# Editing a nanobody against Ilyobacter thioredoxin

The surface this nanobody covers lies near the C-terminus of Ilyobacter thioredoxin, where a β-strand runs beside the last helix and offers both hydrophobic and charged side chains. The structures are computed, as is every verdict on whether an edit raises, lowers or preserves binding.

Target sequence: MIQLEKDTFEEKVLENKGLVLVDFWSDKCEDCKALLPHVEELSEEFGDKIKFTKFNTIGAMKVAIKQKVLGLPTVAIYKDGEKIYELVKENATKENIKKMINEVL

Starting nanobody: QVQLQESGGGLVQAGGSLRLSCVASGRISGGYTMVWFRQAPGKERKFVAAIKFRNPTYAESVKGRFTISRDNAKNTVHLQMNSLKPEDTAVYYCHSGNRVIEEEYWGKGTQVTVSS

This is the structural model for those sequences.
Amino acid sequence: MIQLEKDTFEEKVLENKGLVLVDFWSDKCEDCKALLPHVEELSEEFGDKIKFTKFNTIGAMKVAIKQKVLGLPTVAIYKDGEKIYELVKENATKENIKKMINEVL
Amino acid sequence: QVQLQESGGGLVQAGGSLRLSCVASGRISGGYTMVWFRQAPGKERKFVAAIKFRNPTYAESVKGRFTISRDNAKNTVHLQMNSLKPEDTAVYYCHSGNRVIEEEYWGKGTQVTVSS
Repeated sequence: MIQLEKDTFEEKVLENKGLVLVDFWSDKCEDCKALLPHVEELSEEFGDKIKFTKFNTIGAMKVAIKQKVLGLPTVAIYKDGEKIYELVKENATKENIKKMINEVL
Repeated sequence: QVQLQESGGGLVQAGGSLRLSCVASGRISGGYTMVWFRQAPGKERKFVAAIKFRNPTYAESVKGRFTISRDNAKNTVHLQMNSLKPEDTAVYYCHSGNRVIEEEYWGKGTQVTVSS
């Protein structure tokens, strides 16, 4: 799973021609940290079809706010640079993320 | 919690055009299916148009005359209504649904009246 930086987010997500999943997380978010291993497992299952990335919002809140990420965890899918689906907080479970992936494939 | 607010309804002469808008108070992504329904007085609520991601679907009675679109940046869905007929007179409702998280929301509706 690719770790994004605030200066590579635009290139790797917004300028990407395809499906990109972004796991927005924070070192201060215990639910986010608990979710990361599950998203990694999904990346092993679906990584051929969707580019899996993670983005730590610590030190990068301007990027997160610009993408309208107002709660954590947020797992979003972008298609051709447009955010087309997202799951926020308690809705961001492994089961729901897998359902979301299957709806966009 | 999402609230939907329709606008753009009104009185228009037959053959005219109206553009309806539905603004969501919370984020609606492409994964939400956004639907326009309409209800004439004394009738059941009927499907008009839907859009999921960028894929629109239309009722046969409006195909070619109405266009649904969405602006995810503004949390807005539009219904462009051209070549309006008196039988298009109804309250138009915006609906939002997401089957992954089992959520749905309804707007309060906006009146469209098409006069001869």

Numbering is sequential along each chain and follows no antibody scheme. The binder's CDR1 and CDR2 loops meet the strand around target I84 and Y85, while CDR2 and CDR3 reach the helix around target E103. Each step edits the incumbent, the best design so far, which is initially the starting nanobody.

## Step 1: Y32I+R99P+I101L

Binder Y32 has no steady contact, R99 grazes target E103, and I101 rests on target N91. With these edits, the binder is expected to bind less tightly. No reliable pose emerges, so contacts cannot explain the loss.

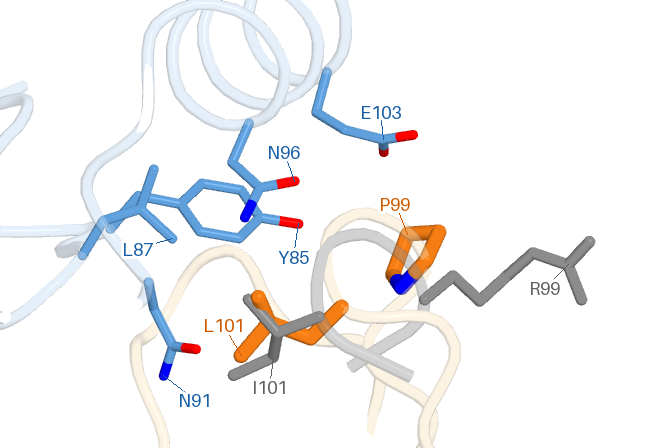
I101L and R99P near target L87, N91 and E103, with old side chains gray, new ones orange and target residues blue. Throughout, dashed lines are the polar contacts of just the one model drawn; the description keeps to bonds found in a majority of the models.

## Step 2: S29N+G31S+N98L

Binder S29 lies against target Y85, G31 brushes target I84, Y85 and E103, and N98 hydrogen-bonds to Y85. All told, the variant is predicted to bind more weakly. Its placement is uncertain, but leucine's side chain cannot form that hydrogen bond, which may contribute.

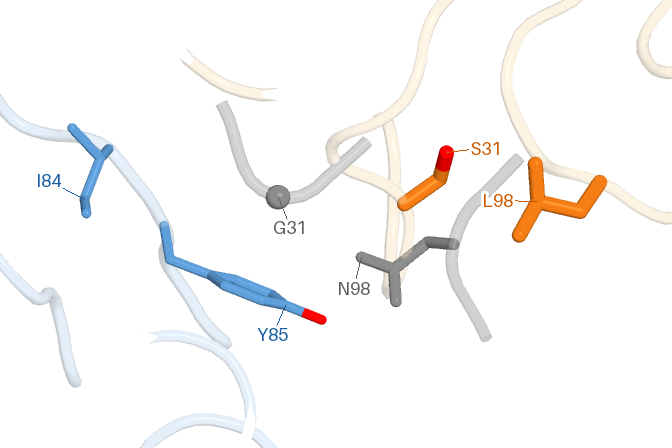
N98L and G31S near target I84 and Y85, overlaid on the incumbent's pose.

## Step 3: T33V+N55S+P56T

None of these binder residues, in CDR1 and CDR2, touches the target steadily. Once evaluated, this binder is predicted to bind more weakly than the incumbent. It has no dependable pose, and any effect may be indirect, through loop shape.

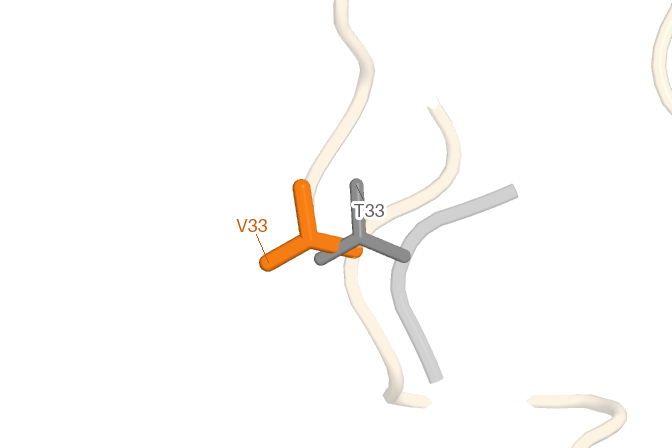
T33V, with no target residue close enough to draw.

## Step 4: G31S+R99H+V100L

Binder G31 and R99 make glancing contacts, whereas V100 nestles among target Y85, N96, K99 and E103. What the edits do to predicted binding is weaken it greatly. The pose is unresolved; the longer leucine might fit poorly between strand and helix.

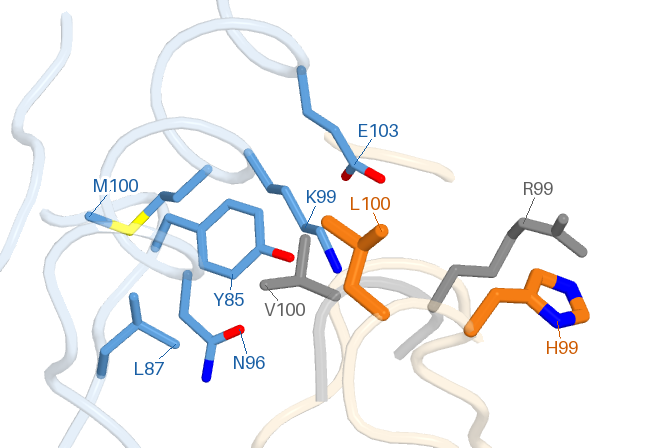
V100L and R99H near target Y85, K99 and E103, overlaid on the incumbent's pose.

## Step 5: K52R+R54K+V100I

Binder K52 and R54 form salt bridges with target E103 and E82 respectively, and V100 sits against the helix. The computed effect on binding is detrimental, and no convincing pose results. Every charge is preserved, so side-chain reach and shape may matter too.

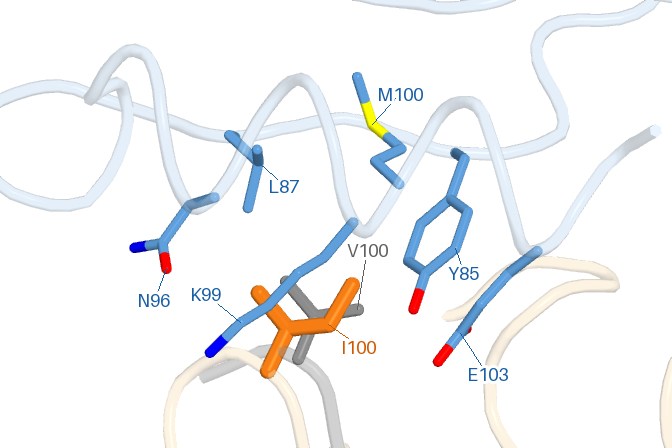
V100I near target Y85, N96, K99 and M100.

## Step 6: G31D+R54L+R99H

Binder G31 and R99 skim target E103, while R54 pairs with target E82. Per the model, these edits probably impair recognition severely. The arrangement is uncertain, but removing two arginines and adding an aspartate plausibly suits this acidic patch badly.

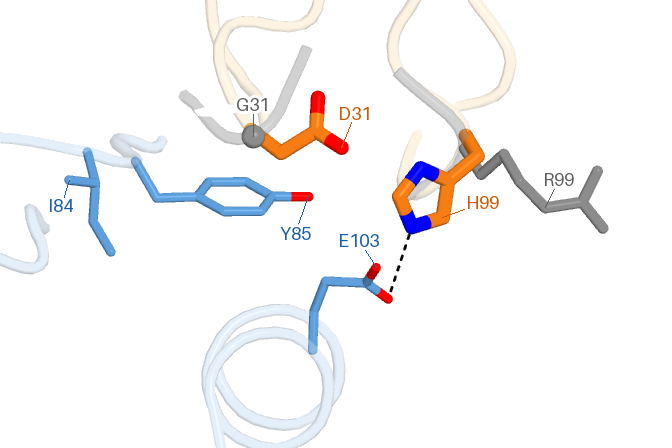
G31D and R99H near target I84, Y85 and E103.

## Step 7: S29G+K52R+F53R

Binder S29 touches target Y85, K52 pairs with target E103, and F53 covers target I84, Y85 and V104. With these edits, the binder is expected to bind far less tightly. It has no settled pose. Putting a charge where a ring covered hydrophobic surface is a likely cost.

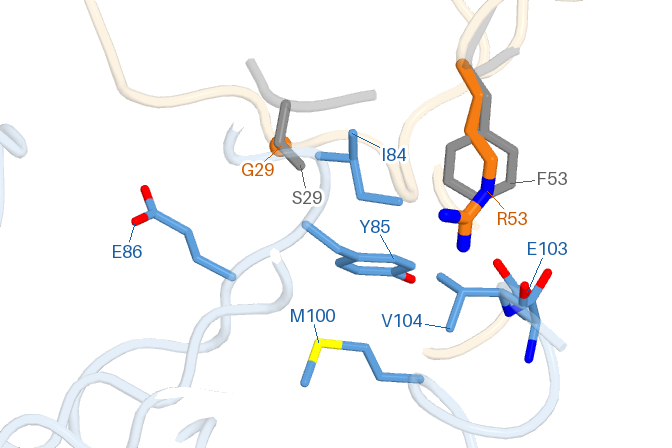
F53R and S29G near target I84, Y85 and V104, overlaid on the incumbent's pose.

## Step 8: K52L+F53R+I101S

Binder K52 supplies the bridge to target E103, F53 the hydrophobic cover, and I101 the contact with target N91. All told, the variant is predicted to bind much more weakly, without a reliable pose. Each edit abandons the chemistry of an existing contact, so their costs cannot be separated.

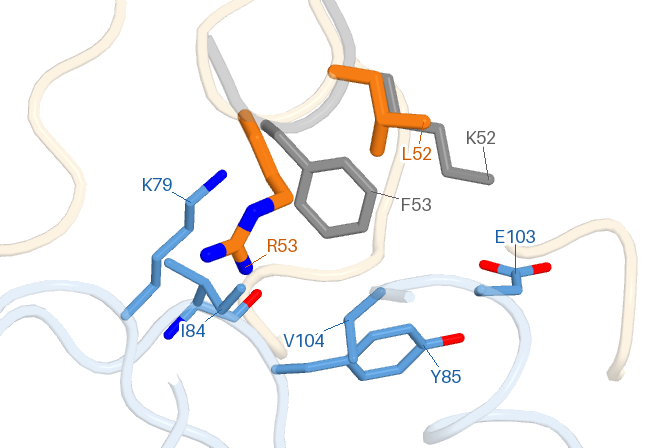
F53R and K52L near target I84, E103 and V104, overlaid on the incumbent's pose.

## Step 9: K52Y+R54K+N98F

Binder K52 and R54 hold target E103 and E82, and N98 hydrogen-bonds to target Y85. On evaluation, predicted binding falls far below the incumbent's. No firm pose appears, perhaps because tyrosine cannot replace the salt bridge, nor phenylalanine the hydrogen bond.

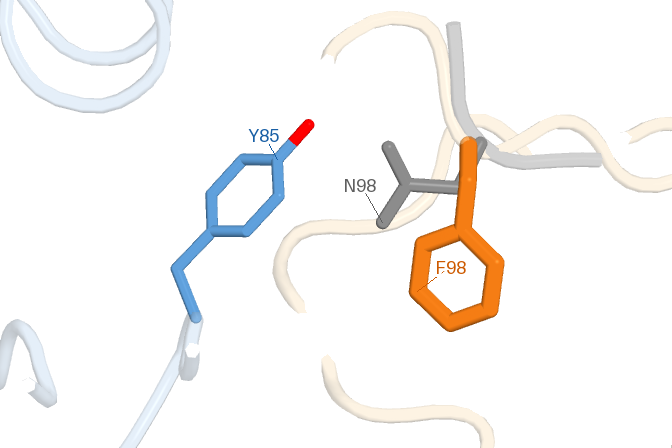
N98F beside target Y85.

## Step 10: R27H+G31Y+I101Y

Binder R27 hydrogen-bonds to the backbone of target K68 and pairs with target E86, though it lies near the like-charged K83. Binder G31 grazes the strand, and I101 meets target N91. What these edits do to modelled binding is weaken it. The pose is doubtful, although the shorter, mostly neutral histidine seems a poor partner for E86.

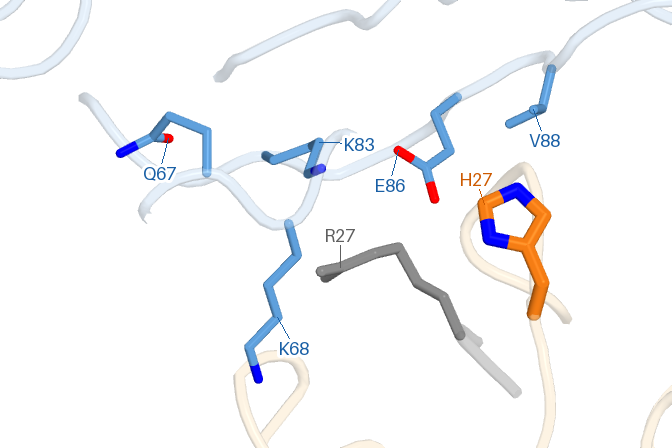
R27H near target K68, K83 and E86, overlaid on the incumbent's pose.

## Step 11: S29Y+G30L+G31Y

In CDR1, S29 touches target Y85, G30 makes a backbone hydrogen bond with target I84, and G31 has only light contacts. The predicted effect on binding is roughly neutral.

Binder Y29 now lies along target K83 to E86 and hydrogen-bonds to E86. L30 presses on target I84, and Y31 spans target I84, Y85, E103 and V104. However, the backbone bond at position 30 disappears, as do binder R27's bonds to target K68 and E86. New packing appears to offset lost polar contacts, and the starting design remains the incumbent.

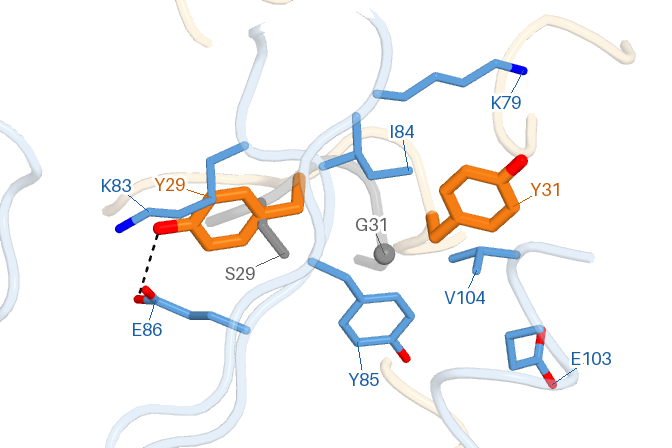
S29Y and G31Y against target K83, I84, Y85, E86 and V104.

## Step 12: Y32I+N98D+I101L

Binder Y32 lacks a steady partner, N98 hydrogen-bonds to target Y85, and I101 touches target N91. Per the model, these edits probably enhance recognition, and the variant becomes the incumbent.

Binder D98 keeps the hydrogen bond, I32 brushes Y85, and L101 reaches target L87 as well as N91. Binder V100 trades target E103 for L87 and M100, and binder E102 gains a salt bridge with target K99. Some packing by binder R27 and F53 is lost. CDR3 seems better seated on the hydrophobic surface between strand and helix. Y32I and I101L also appeared in step 1, so their company evidently matters.

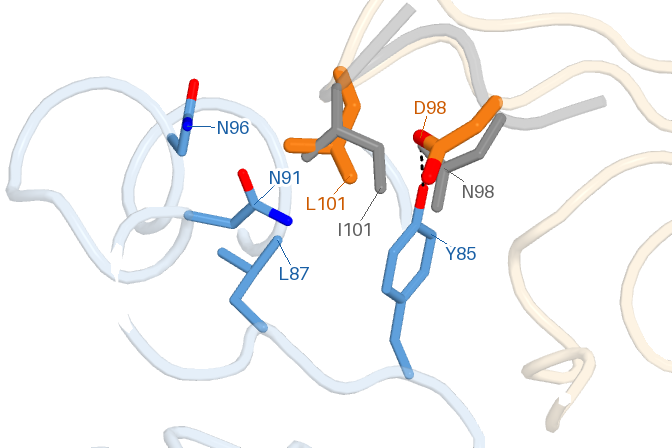
I101L and N98D near target Y85, L87 and N91.

## Step 13: G31Y+D98E+V100I

In the new incumbent, G31 makes a backbone hydrogen bond with target I84, D98 bonds to target Y85, and V100 contacts target Y85, L87, N96, K99 and M100. With these edits, the binder is expected to bind less tightly.

The pose shifts: Y31 and E98 merely graze the strand, and I100 misses L87. Binder G30's backbone bond to I84 and E102's bridge to K99 also vanish. The larger side chains may push the loops out of position.

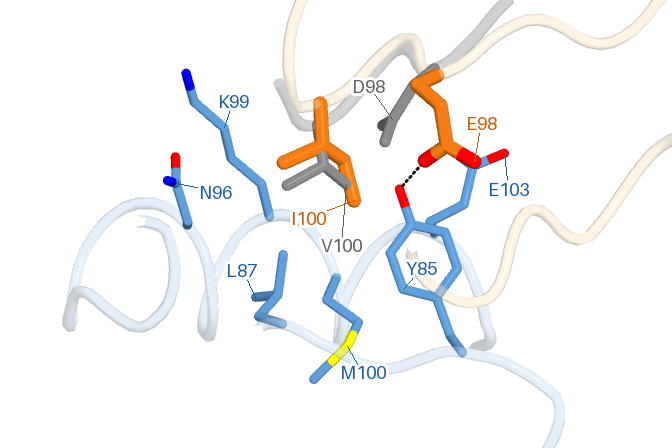
V100I and D98E near target Y85, L87, K99 and M100.

## Step 14: S29F+G31S+D98W

Binder S29 and D98 both engage target Y85, and G31 bonds to the backbone of target I84. All told, the variant is predicted to bind more weakly.

F29 spreads along target K83 to E86, and S31 keeps the backbone bond while adding another to I84. But W98 hardly reaches Y85, binder G30 loses its bond to I84, and binder F53 leaves target V104. The gains along the strand apparently cannot repay these losses.

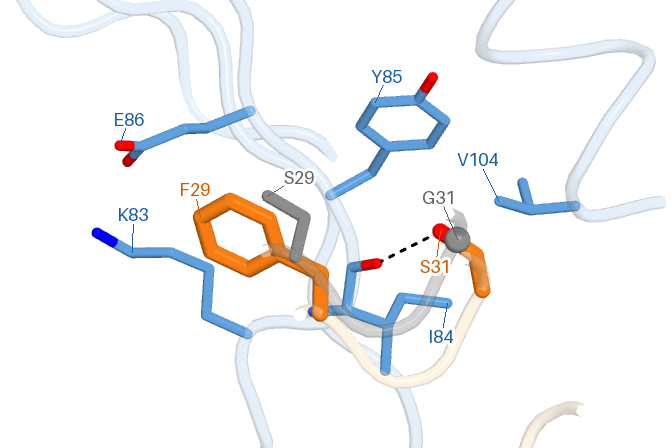
S29F and G31S along target K83, I84, Y85 and E86.

## Step 15: S29R+D98E+V100D

Binder S29, D98 and V100 all meet target Y85, with V100 also against target L87 and M100. When evaluated, this binder is predicted to bind far more weakly than the incumbent. Its pose is undetermined, but burying aspartate against those hydrophobic residues would probably be costly.

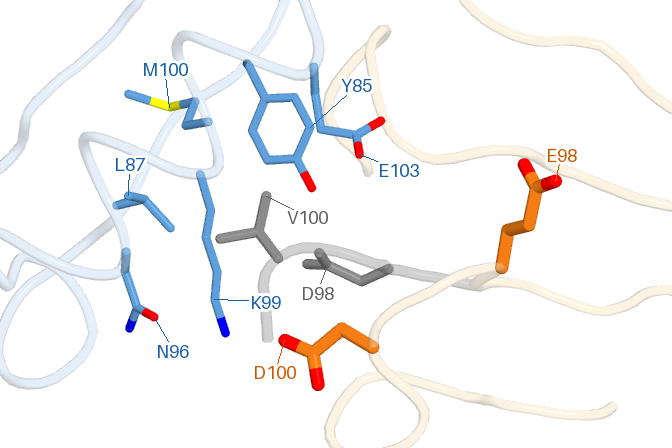
V100D and D98E near target Y85, L87 and M100, overlaid on the incumbent's pose.

## Step 16: S29D+D98N+R99Y

Binder S29 and D98 contact target Y85, and R99 forms a salt bridge with target E103 in the incumbent. What these edits do to expected binding is weaken it sharply. Without a trustworthy pose the cause is unclear, though D29 might be repelled by target E86.

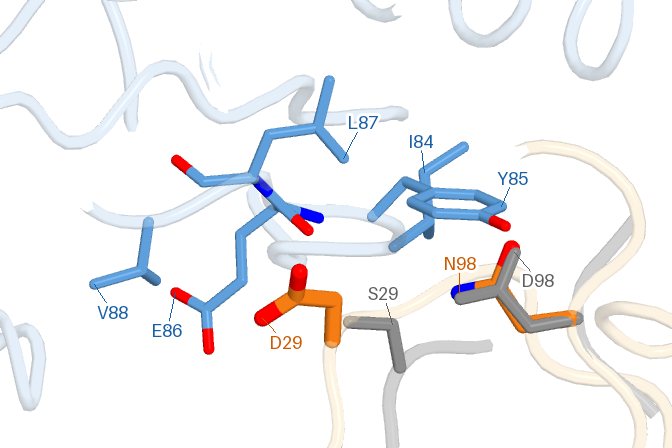
S29D and D98N near target Y85 and E86, overlaid on the incumbent's pose.

## Step 17: S29T+G31D+R99Q

Binder S29 and G31 lie along the strand at target Y85 and I84, and R99 pairs with target E103. The computed effect on binding is strongly detrimental, leaving no clear pose. As in step 6, an aspartate at position 31 may sit uncomfortably near E103.

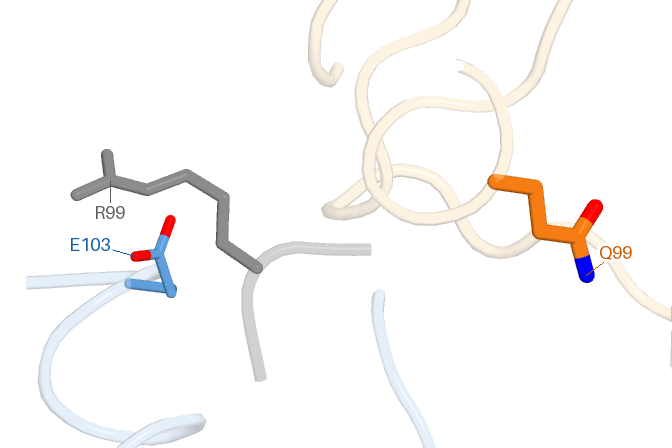
R99Q beside target E103.

## Step 18: I28T+G97H+R99P

Binder I28 and G97 have no steady contacts, while R99 leans on and pairs with target E103. Per the model, these edits probably enhance recognition greatly, and the variant becomes the incumbent.

T28 brushes target E86, H97 has no steady partner, and P99 rests on E103 without a salt bridge. Binder I32 now packs against target Y85 and E103, and F53 regains Y85. Binder R27 loses its bridge to E86 but leaves the like-charged target K83, and G30 loses its backbone bond.

Proline may stiffen CDR3 in a useful shape, but it also featured in the weaker variant of step 1. Any benefit probably depends on its neighbors, and no single edit can take the credit.

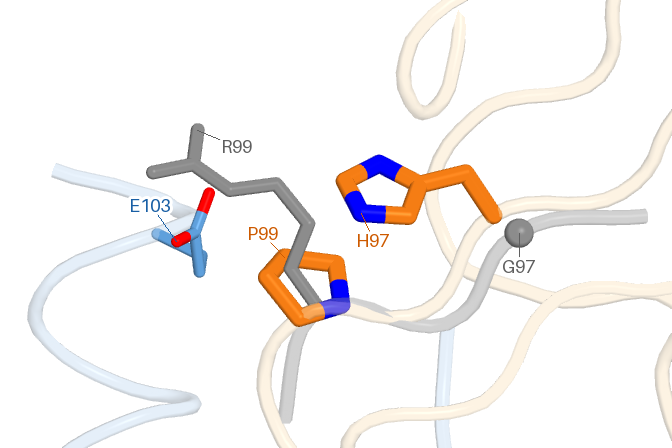
R99P and G97H near target E103.

## What the target wants

The best design overall comes from step 18 and carries I28T+Y32I+G97H+N98D+R99P+I101L. Its predicted binding is far better than the starting design's, with moderate confidence in the interface.

Final nanobody: QVQLQESGGGLVQAGGSLRLSCVASGRTSGGITMVWFRQAPGKERKFVAAIKFRNPTYAESVKGRFTISRDNAKNTVHLQMNSLKPEDTAVYYCHSHDPVLEEEYWGKGTQVTVSS

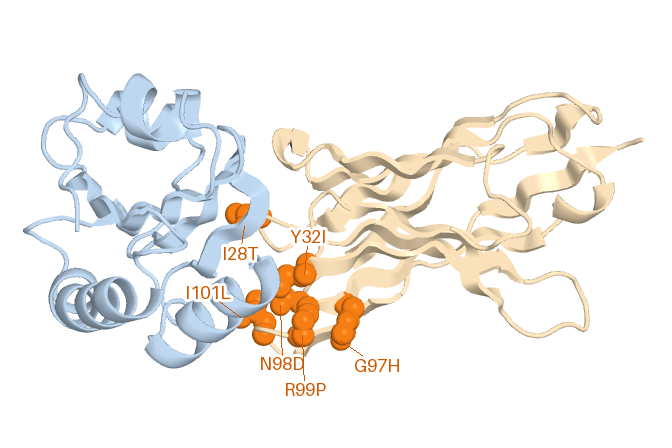
The final complex, with the target pale blue, the binder pale orange and side chains that differ from the start as orange spheres.

The predictions favor a hydrophobic center. Binder F53 covers target I84, Y85 and V104, with I32 also on Y85. A compact V100 fits against target N96, K99 and M100, and L101 reaches target L87 and N91. Position 98 appears to suit a short hydrogen-bonding side chain facing Y85, here aspartate.

Around that center they favor complementary charges: binder K52 with target E103, R54 with target E82, and E102 with target K99. Position 99 need not be positive, since proline serves alongside T28, I32, H97, D98 and L101.

The predictions disfavor variants with arginine at binder position 53, aspartate at 31 or 100, larger side chains at 98 or 100, or replacements for K52 and R54. Aromatic rings in CDR1 add contacts without a net predicted gain. Because edits always came in groups, these preferences are inferences about combinations, and none is proven for a single residue.